A phenylalanine on a target helix, with leucines nearby, marks this site on a nitroreductase from Dialister micraerophilus. The starting design, a 78-residue minibinder, covers it and pairs its fourth strand with a neighbouring target strand. All structures and binding effects here are computed rather than measured, and may be mistaken.

Target sequence: MEFEKVLENRKTVREYTNEKIPSSMVDELLNAAIRVPVGMHNDEGYAIVSISDEKILKSITEESIKSGAKKDPLYGVPLVIIACKTEKAIENLVDFDCGIIVENIHLKATELGLSSVILRGFVGHLGEKAQYLKLFGLGNDIKPVIAIGIGYAKKSDSVKPSKRNFKIIRVEG

Starting design: NKEKLTIKHLFIDANGNLSFVTMEVEQIGDNLYRLTVKTADGSELEIIILGSAETALRIARSITETVKKKLKARAKAR

This is the structural model for those sequences.
């Protein structure tokens, strides 16, 4: 898919089939996650967590609902990728760099014919109360910053481009 | 060098049963490592680390120990 088509086709999707993503495509998504400009070339400031294990994903959903979430915060996705910081992170760059990471994954997912949703509220549930993920050491040496859920869109798309209201100011000599 | 190193950490859980955490560390590219954490209940998590082998191994050891501690504490909290 040409890059212009990726920009045209990308969208946020919140309803997914139960179809699993092939491991080769997961590898391509992870490769895209690491091919980003991070501040100060601080690669060691970040770790990328990939979750496709059904038991772990179900546990995240169940814990979130028990903690007060009204809906499944994962929207039924078969894959979650989490951008995390390590102890080597430069704190004032973390949110910027992790945003770049998940946007690159979002665009790559579109290129592969997948759909995705960036998950910031979900990371709040992972913080001090996500007991199942704490069993895997998340929140100690690698701390979640932002996540993205990825899968195949459940519904036929009546997708319309989002209306954009950005102000564009050109300074020309 | 796409070799895989497996570290299995055996321990006695709070119920007195032998349990384990397996950490697989695989180099999948230059300064790129895949860590796979597996527990006795069949749960699995994958982590990608950008950095040196030393950094990847340090994080792998830390996660493995944390998982062991939390499994022991979880059983006691019941």
């Amino acid at each position: 898919m040409e890059f212009e088509k990726v920009l045209e086709n990308r969208k946020t999707v919140r309803e997914y089939t139960n179809e699993k993503i092939p491991s080769s495509m997961v590898d391509e998504l992870l490769n895209a996650a690491i091919r980003v400009p991070v501040g100060m070339h601080n690669d060691e400031g970040y770790a990328i967590v990939s979750i496709s294990d059904e038991k772990i994903l179900k546990s995240i959903t169940e814990e979130s609902i028990k903690s007060g979430a009204k809906k499944d915060p994962l929207y039924g996705v078969p894959l979650v990728i989490i951008a995390c910081k390590t102890e080597k992170a430069i704190e004032n760059l973390v949110d910027f760099d992790c945003g770049i990471i998940v946007e690159n994954i979002h665009l790559k997912a579109t290129e592969l014919g997948l759909s995705s949703v960036i998950l910031r509220g979900f990371v709040g549930h992972l913080g001090e109360k996500a007991q199942y993920l704490k069993l895997f050491g998340l929140g100690n040496d690698i701390k979640p910053v932002i996540a993205i859920g990825i899968g195949y869109a459940k519904k036929s798309d009546s997708v319309k481009p989002s209306k954009r209201n950005f102000k564009i100011i050109r300074v020309e000599g | 060098n796409k070799e895989k190193l497996t570290i299995k950490h055996l321990f006695i859980d709070a119920n007195g049963n032998l349990s384990f955490v397996t950490m697989e560390v695989e180099q999948i590219g230059d300064n790129l490592y895949r860590l796979t954490v597996k527990t006795a209940d069949g749960s699995e998590l994958e982590i990608i680390i950008l950095g040196s082998a030393e950094t990847a191994l340090r994080i792998a050891r830390s996660i493995t120990e944390t998982v062991k501690k939390k499994l022991k504490a979880r059983a006691k909290a019941r």

Each variant is built on, and compared with, the best design so far. Mutations are always in the binder.

## Ile47Ser, Ile59Ala and Ile63Gln

Ile47, on strand 4, packs against target Val49 and Ile142, while Ile59 and Ile63, on the helix, graze target Ile142 and Phe136 respectively. Replacing all three appears, in the model, to impair binding. No reliable pose emerges. Lost hydrophobic packing is a plausible cause, though no single mutation can be blamed.

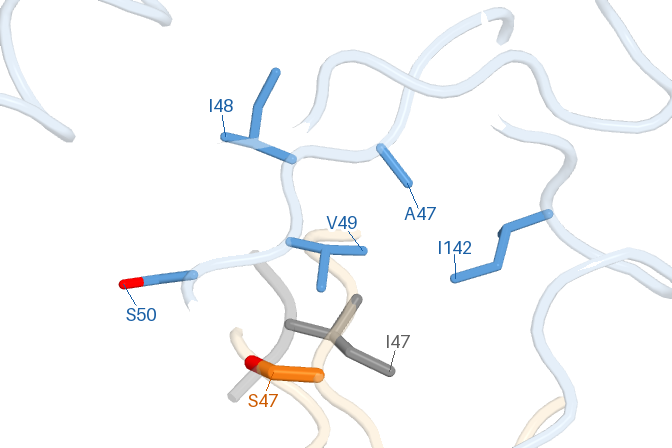
Ile47Ser, overlaid on the earlier pose, near target Val49 and Ile142, with the old side chain gray, the new one orange and target residues blue. Throughout, dashed lines are the polar contacts of just the one model drawn; the text goes by what most predictions agree on, which may be fewer bonds.

## Ile47Leu

Ile47, against target Val49 and Ile142, now changes alone. In terms of predicted binding, leucine is a step backward. The placement again becomes uncertain. The two residues are isomers, so shape probably matters: isoleucine branches at the beta carbon, which suits a strand.

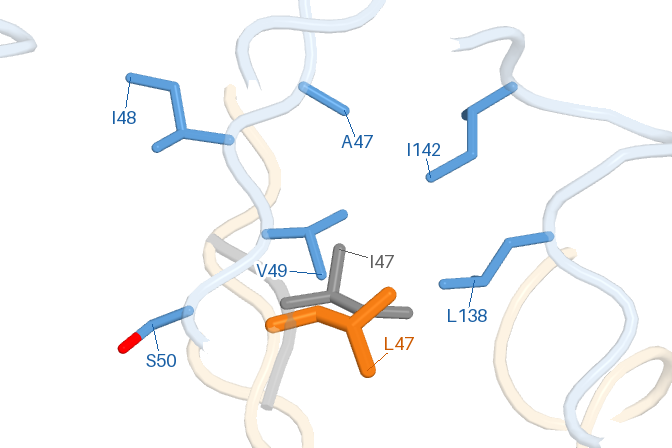
Ile47Leu with target Val49, Leu138 and Ile142.

## Val37Leu

Val37, on strand 3, rests on target Phe136. In this binder, leucine is not expected to alter binding, and valine stays. Leu37 finds no steady partner and Ile47 loses target Ile142, so these contacts may be individually dispensable.

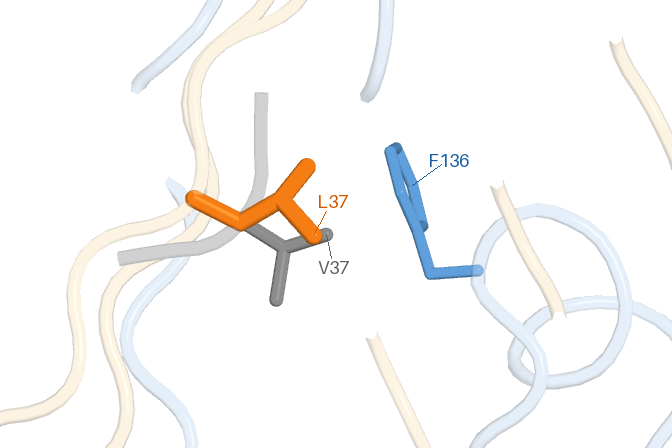
Val37Leu beside target Phe136.

## Thr55Ser, Arg58Ala, Ile63Glu and Thr66Ala

Along the helix, Thr55 hydrogen-bonds to target Glu44, Arg58 forms a salt bridge with target Glu87, Ile63 brushes target Phe136 and Thr66 packs on target Gly137. Per the model, binding moves downward. The binder has no dependable pose, perhaps because the helix sheds several anchors while placing a charge near hydrophobic surface.

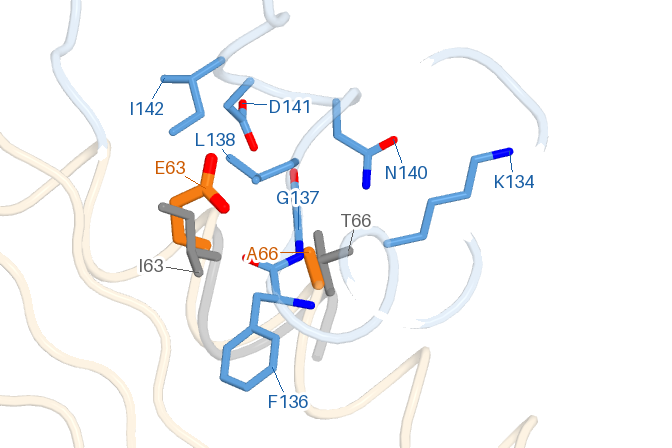
Thr66Ala and Ile63Glu, overlaid on the earlier pose, near target Phe136, Gly137 and Ile142.

## Lys70Asn

Lys70, late in the helix, lies against target Lys134 and Leu135. My guess from the model is that asparagine strengthens binding, and it is carried forward. Asn70 keeps the Leu135 contact and hydrogen-bonds to the Lys134 backbone, while binder Ser52 gains a backbone hydrogen bond to target Glu44. A short, neutral amide probably suits this spot better than one lysine beside another.

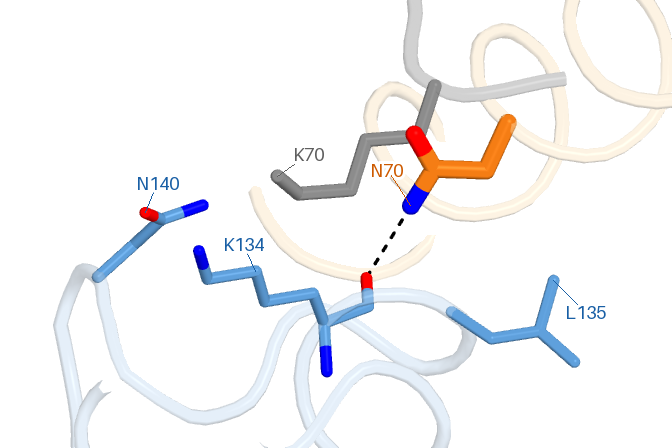
Lys70Asn with target Lys134, Leu135 and Asn140.

## Asp41Gly

Asp41, in a loop, makes a backbone hydrogen bond to target Lys55. Predicted binding with glycine is worse than that of the best design so far. That bond survives and Asn70 gains one to the target Leu135 backbone, but Ser52 loses target Glu44. Glycine may loosen the loop, and it removes a charge complementary to Lys55.

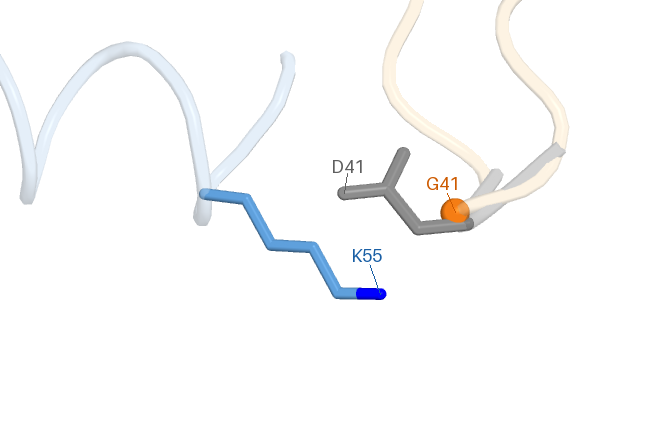
Asp41Gly beside target Lys55.

## Ile47Val

Ile47 still contacts target Val49 and Ile142. Valine appears to have no effect on modelled binding, and isoleucine stays. Val47 keeps both contacts. Set against the leucine result, this suggests that beta branching matters more than size here.

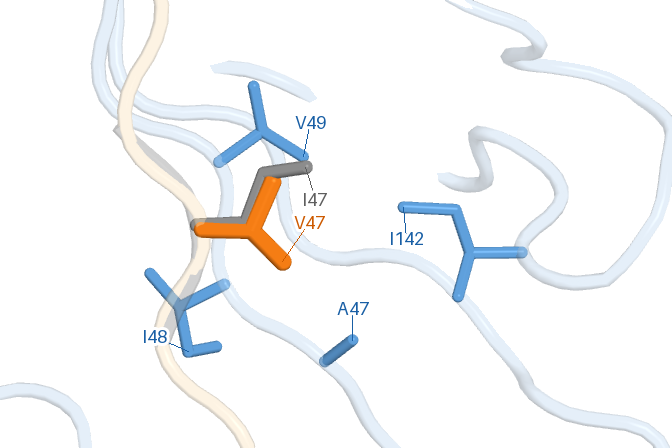
Ile47Val with target Val49 and Ile142.

## Gly42Asn

Gly42, at the start of strand 4, only skims target Asp53 and Lys55. In terms of predicted binding, asparagine is neither a gain nor a loss, and is not kept. Its contacts are just as faint, which probably explains the indifference.

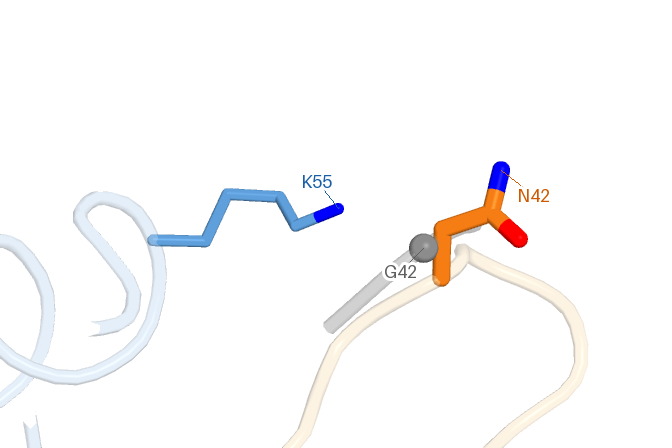
Gly42Asn beside target Lys55.

## Ser43Glu, Ile59Pro and Leu71Glu

Ser43, on strand 4, touches target Ile56, while the helix residues Ile59 and Leu71 meet target Ile142 and Leu135 respectively. In this binder, the three mutations sharply reduce predicted binding. No trustworthy pose remains. Proline may break the helix, and both glutamates would face hydrophobic partners, but these effects cannot be separated.

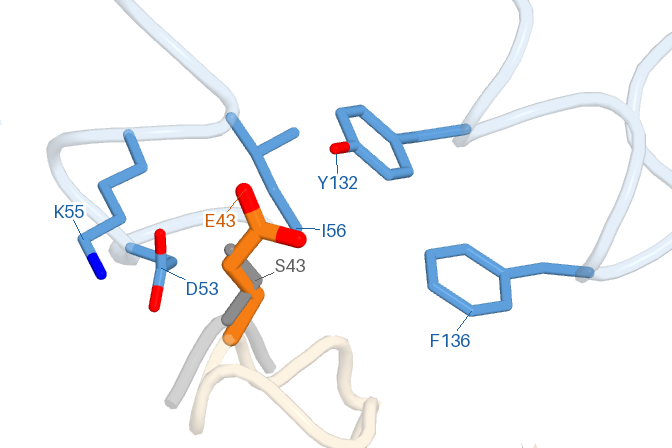
Ser43Glu near target Asp53, Ile56, Tyr132 and Phe136.

## Glu46Ser, Ile48Leu and Ile59Leu

Binder Glu46 and Ile48 pair through the backbone with target Ser50 and Ile48. Their side chains lie near target Asp27, a like charge, and Leu30 respectively. Ile59 packs on target Ile142. Per the model, binding goes down. The pairing and Leu30 contact persist and the repulsion disappears, but Leu59 shifts to target Asp141. Poorer packing there, or lost beta branching at 48, could be responsible.

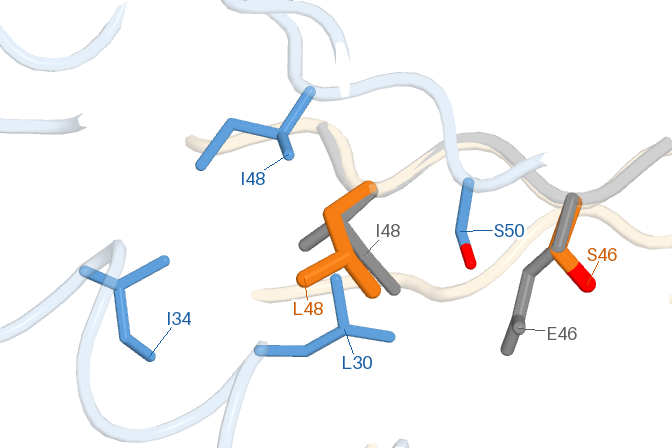
Ile48Leu and Glu46Ser with target Leu30, Ile48 and Ser50.

## Thr55Asp

Thr55 at this stage hydrogen-bonds to target Lys88. My guess from the prediction is that aspartate weakens binding. Asp55 forms a salt bridge with Lys88 but sits close to target Glu44, which loses its bond to binder Ser52. Repulsion between the acids probably outweighs the new bridge.

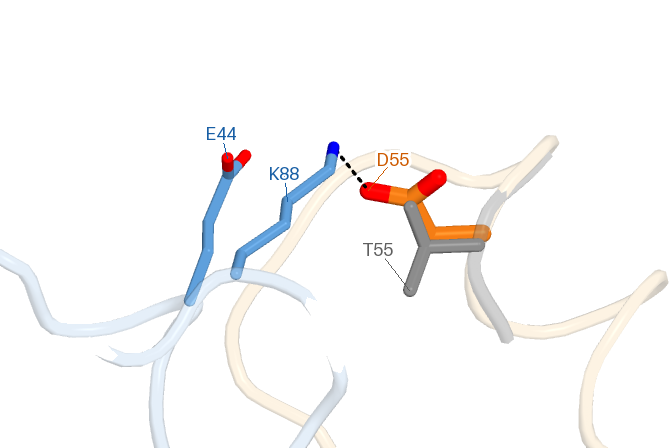
Thr55Asp with target Glu44 and Lys88.

## Leu50Ala

Leu50, on strand 4, packs against target Ile34 and Asp43. Predicted binding with alanine is better than that of the best design so far, so it is adopted. Ala50 touches only Asp43, and the hydrogen bonds from Ser52 to target Glu44 and Thr55 to target Lys88 disappear. The contacts do not explain this gain.

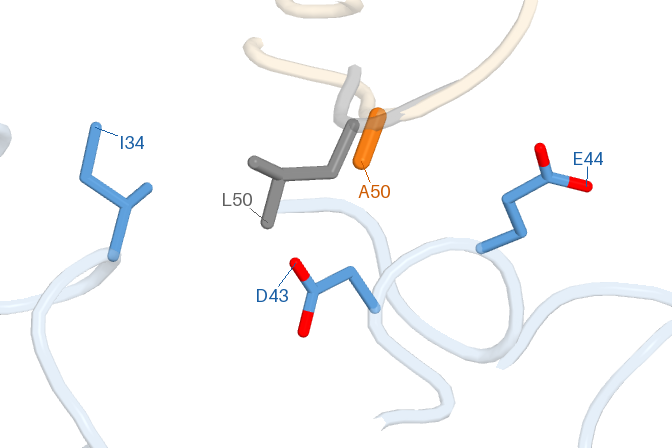
Leu50Ala with target Ile34, Asp43 and Glu44.

## Ile49Met, Ala50Phe and Thr55Arg

Binder Ile49 rests on target Ala47, Ala50 touches target Asp43, and Thr55 now hardly reaches target Lys88. Together the mutations appear to improve modelled binding, and all are kept. Met49 makes only faint contact, but Phe50 spreads over target Ile34, Asp43 and Glu44. Arg55 hydrogen-bonds to target Thr86 and the Glu44 backbone and forms a salt bridge with target Glu87, despite packing on the positive Lys88. Broader packing and a better charge match may both contribute.

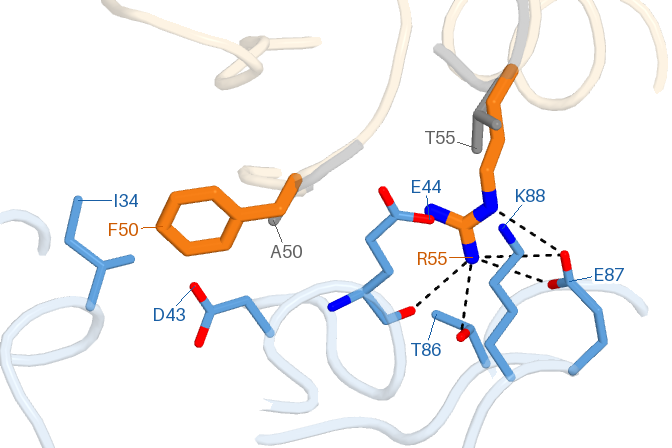
Ala50Phe and Thr55Arg with target Ile34, Glu44, Thr86 and Glu87.

## Glu46Leu, Ile63Val and Arg74Tyr

Glu46 pairs with the target Ser50 backbone near target Asp27, Ile63 packs on target Gly137, and Arg74 grazes target Leu135. In terms of predicted binding, this variant is a large step backward. The pose shifts: Leu46 and Val63 both meet target Phe136, Tyr74 has no steady partner, and the Ser50 pairing is lost. A new hydrophobic side chain at 46 may pull the strand out of register, though it is not tested alone.

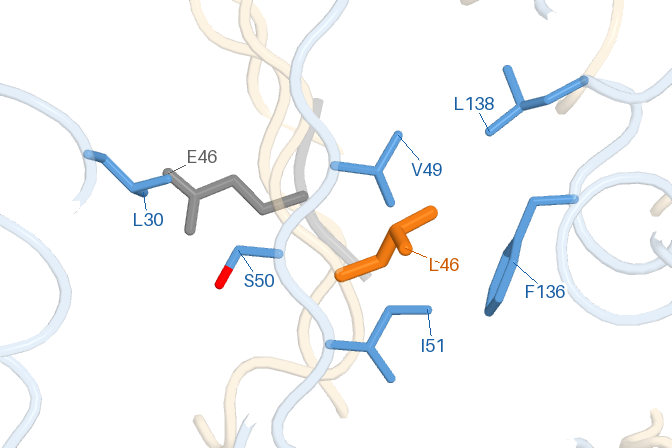
Glu46Leu with target Val49, Ser50 and Phe136.

## Leu32Tyr, Asp41Glu, Phe50Ile and Asn70Asp

Leu32, on strand 3, packs on target Ile34, and Asp41 brushes target Lys55. Phe50 covers target Ile34, Asp43 and Glu44, and Asn70 bonds to the target Lys134 backbone. In this binder, the set greatly reduces computed binding. Tyr32 keeps Ile34 and Glu41 makes a backbone hydrogen bond to Lys55, but Ile50 retains only Asp43. Asp70, lacking a side-chain hydrogen-bond donor, loses the Lys134 bond. Either loss might contribute, although alanine at 50 managed with Asp43 alone.

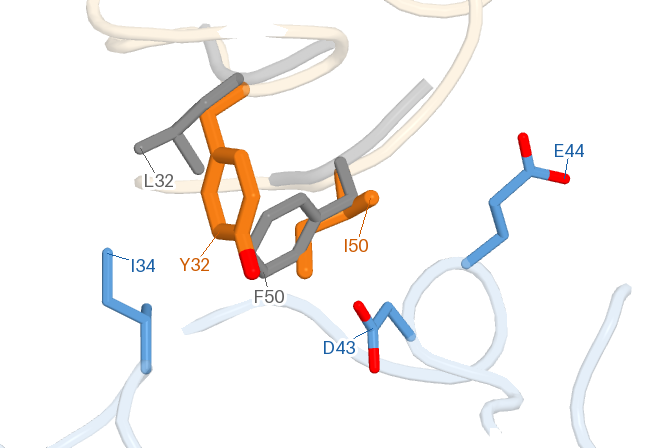
Phe50Ile and Leu32Tyr with target Ile34, Asp43 and Glu44.

## Ala14Pro, Thr39Ile, Val67Ser and Leu71Val

Ala14, in a loop, and Leu71 currently have no steady target contact. Thr39, on strand 3, grazes target Phe136, and Val67, on the helix, packs against it. Per the model, binding moves upward, and all four mutations are carried forward.

Pro14 still has no steady partner, but Ile39 packs on target Tyr132, Leu135 and Phe136. Ser67 keeps Phe136 and hydrogen-bonds to the target Leu135 backbone, and Val71 reaches Leu135. Binder Asp41 and Ser43 gain hydrogen bonds to Tyr132, and Ser43 also to target Asp53. Fuller coverage of this target helix is the likely shared benefit.

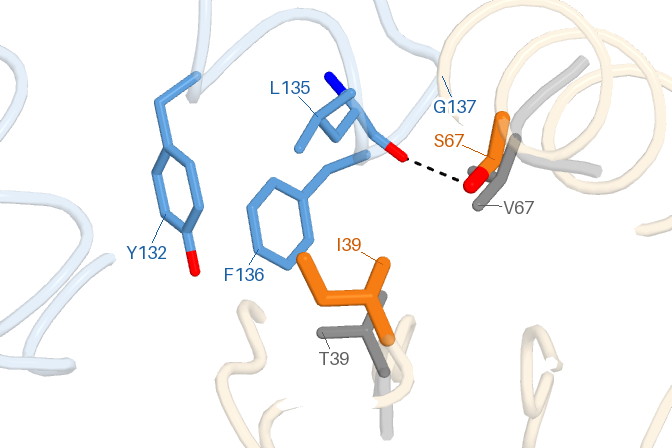
Val67Ser and Thr39Ile with target Tyr132, Leu135 and Phe136.

## Thr66Gln

Thr66 packs on target Gly137 and hydrogen-bonds to target Asn140. My guess from the model is that glutamine leaves binding unchanged, so threonine stays. Gln66 makes the same contacts, suggesting that either neutral polar residue serves.

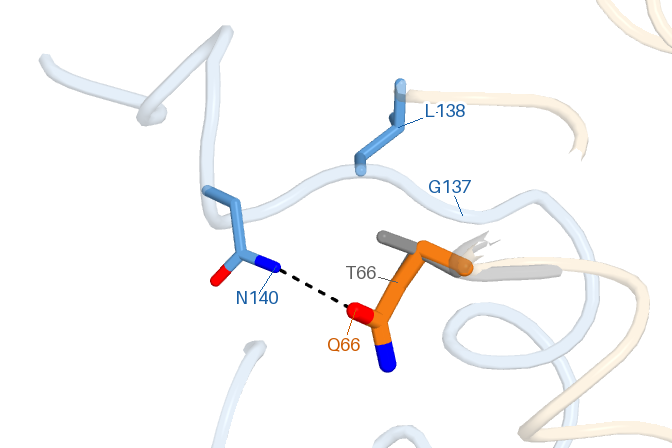
Thr66Gln with target Gly137 and Asn140.

## Ser62Arg

Ser62, in mid-helix, hydrogen-bonds to target Asp141. Predicted binding with arginine is far worse than that of the best design so far. Arg62 packs on Asp141 and forms a salt bridge with it, but Ile39 and Ser43 lose packing on target Tyr132, and Ser43 loses its bond to target Asp53. The bulky side chain may nudge the binder away from those contacts.

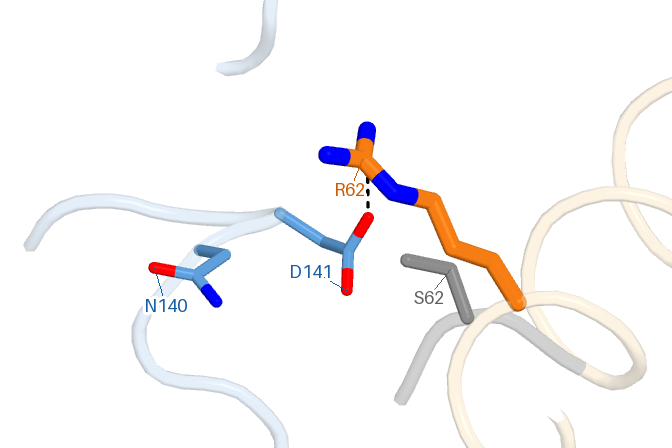
Ser62Arg with target Asn140 and Asp141.

## What the target wants

The best design overall is the variant that adds Ala14Pro, Thr39Ile, Val67Ser and Leu71Val to the earlier Ile49Met, Phe50, Arg55 and Asn70 changes. It has a confidently modelled interface and is predicted to bind far better than the start.

Final design: NKEKLTIKHLFIDPNGNLSFVTMEVEQIGDNLYRLTVKIADGSELEIIMFGSAERALRIARSITETSKKNVKARAKAR

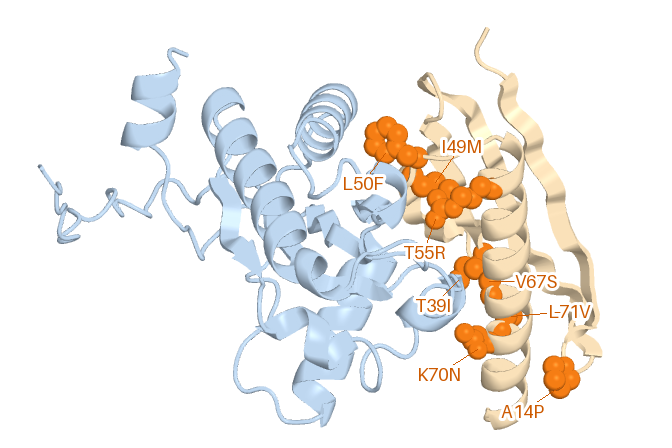
The final complex, with the target pale blue, the binder pale orange and side chains that differ from the start as orange spheres.

The predictions favor strand pairing from binder positions 46 and 48 to target Ser50 and Ile48, with beta-branched isoleucine or valine at 47 against target Val49. Hydrophobic binder residues Val37, Ile39 and Leu45 surround target Phe136, and Ile59 meets target Ile142. Phe50 over target Ile34 and Arg55 near target Glu87 also fit, though they, like Ile39 and Ser67, arrive only in combinations.

Elsewhere on the binder, the predictions favor modest polar side chains: Asp41 by target Lys55, Ser62 by target Asp141, threonine or glutamine at 66 by target Asn140, and Ser67 and Asn70 against the backbone of target Leu135 and Lys134.

They disfavor leucine at 47, glycine at 41, aspartate at 55 and arginine at 62, the last two despite new salt bridges. On evidence from combined mutations only, they also argue against a helix proline, acids facing hydrophobic surface and leucine at 46.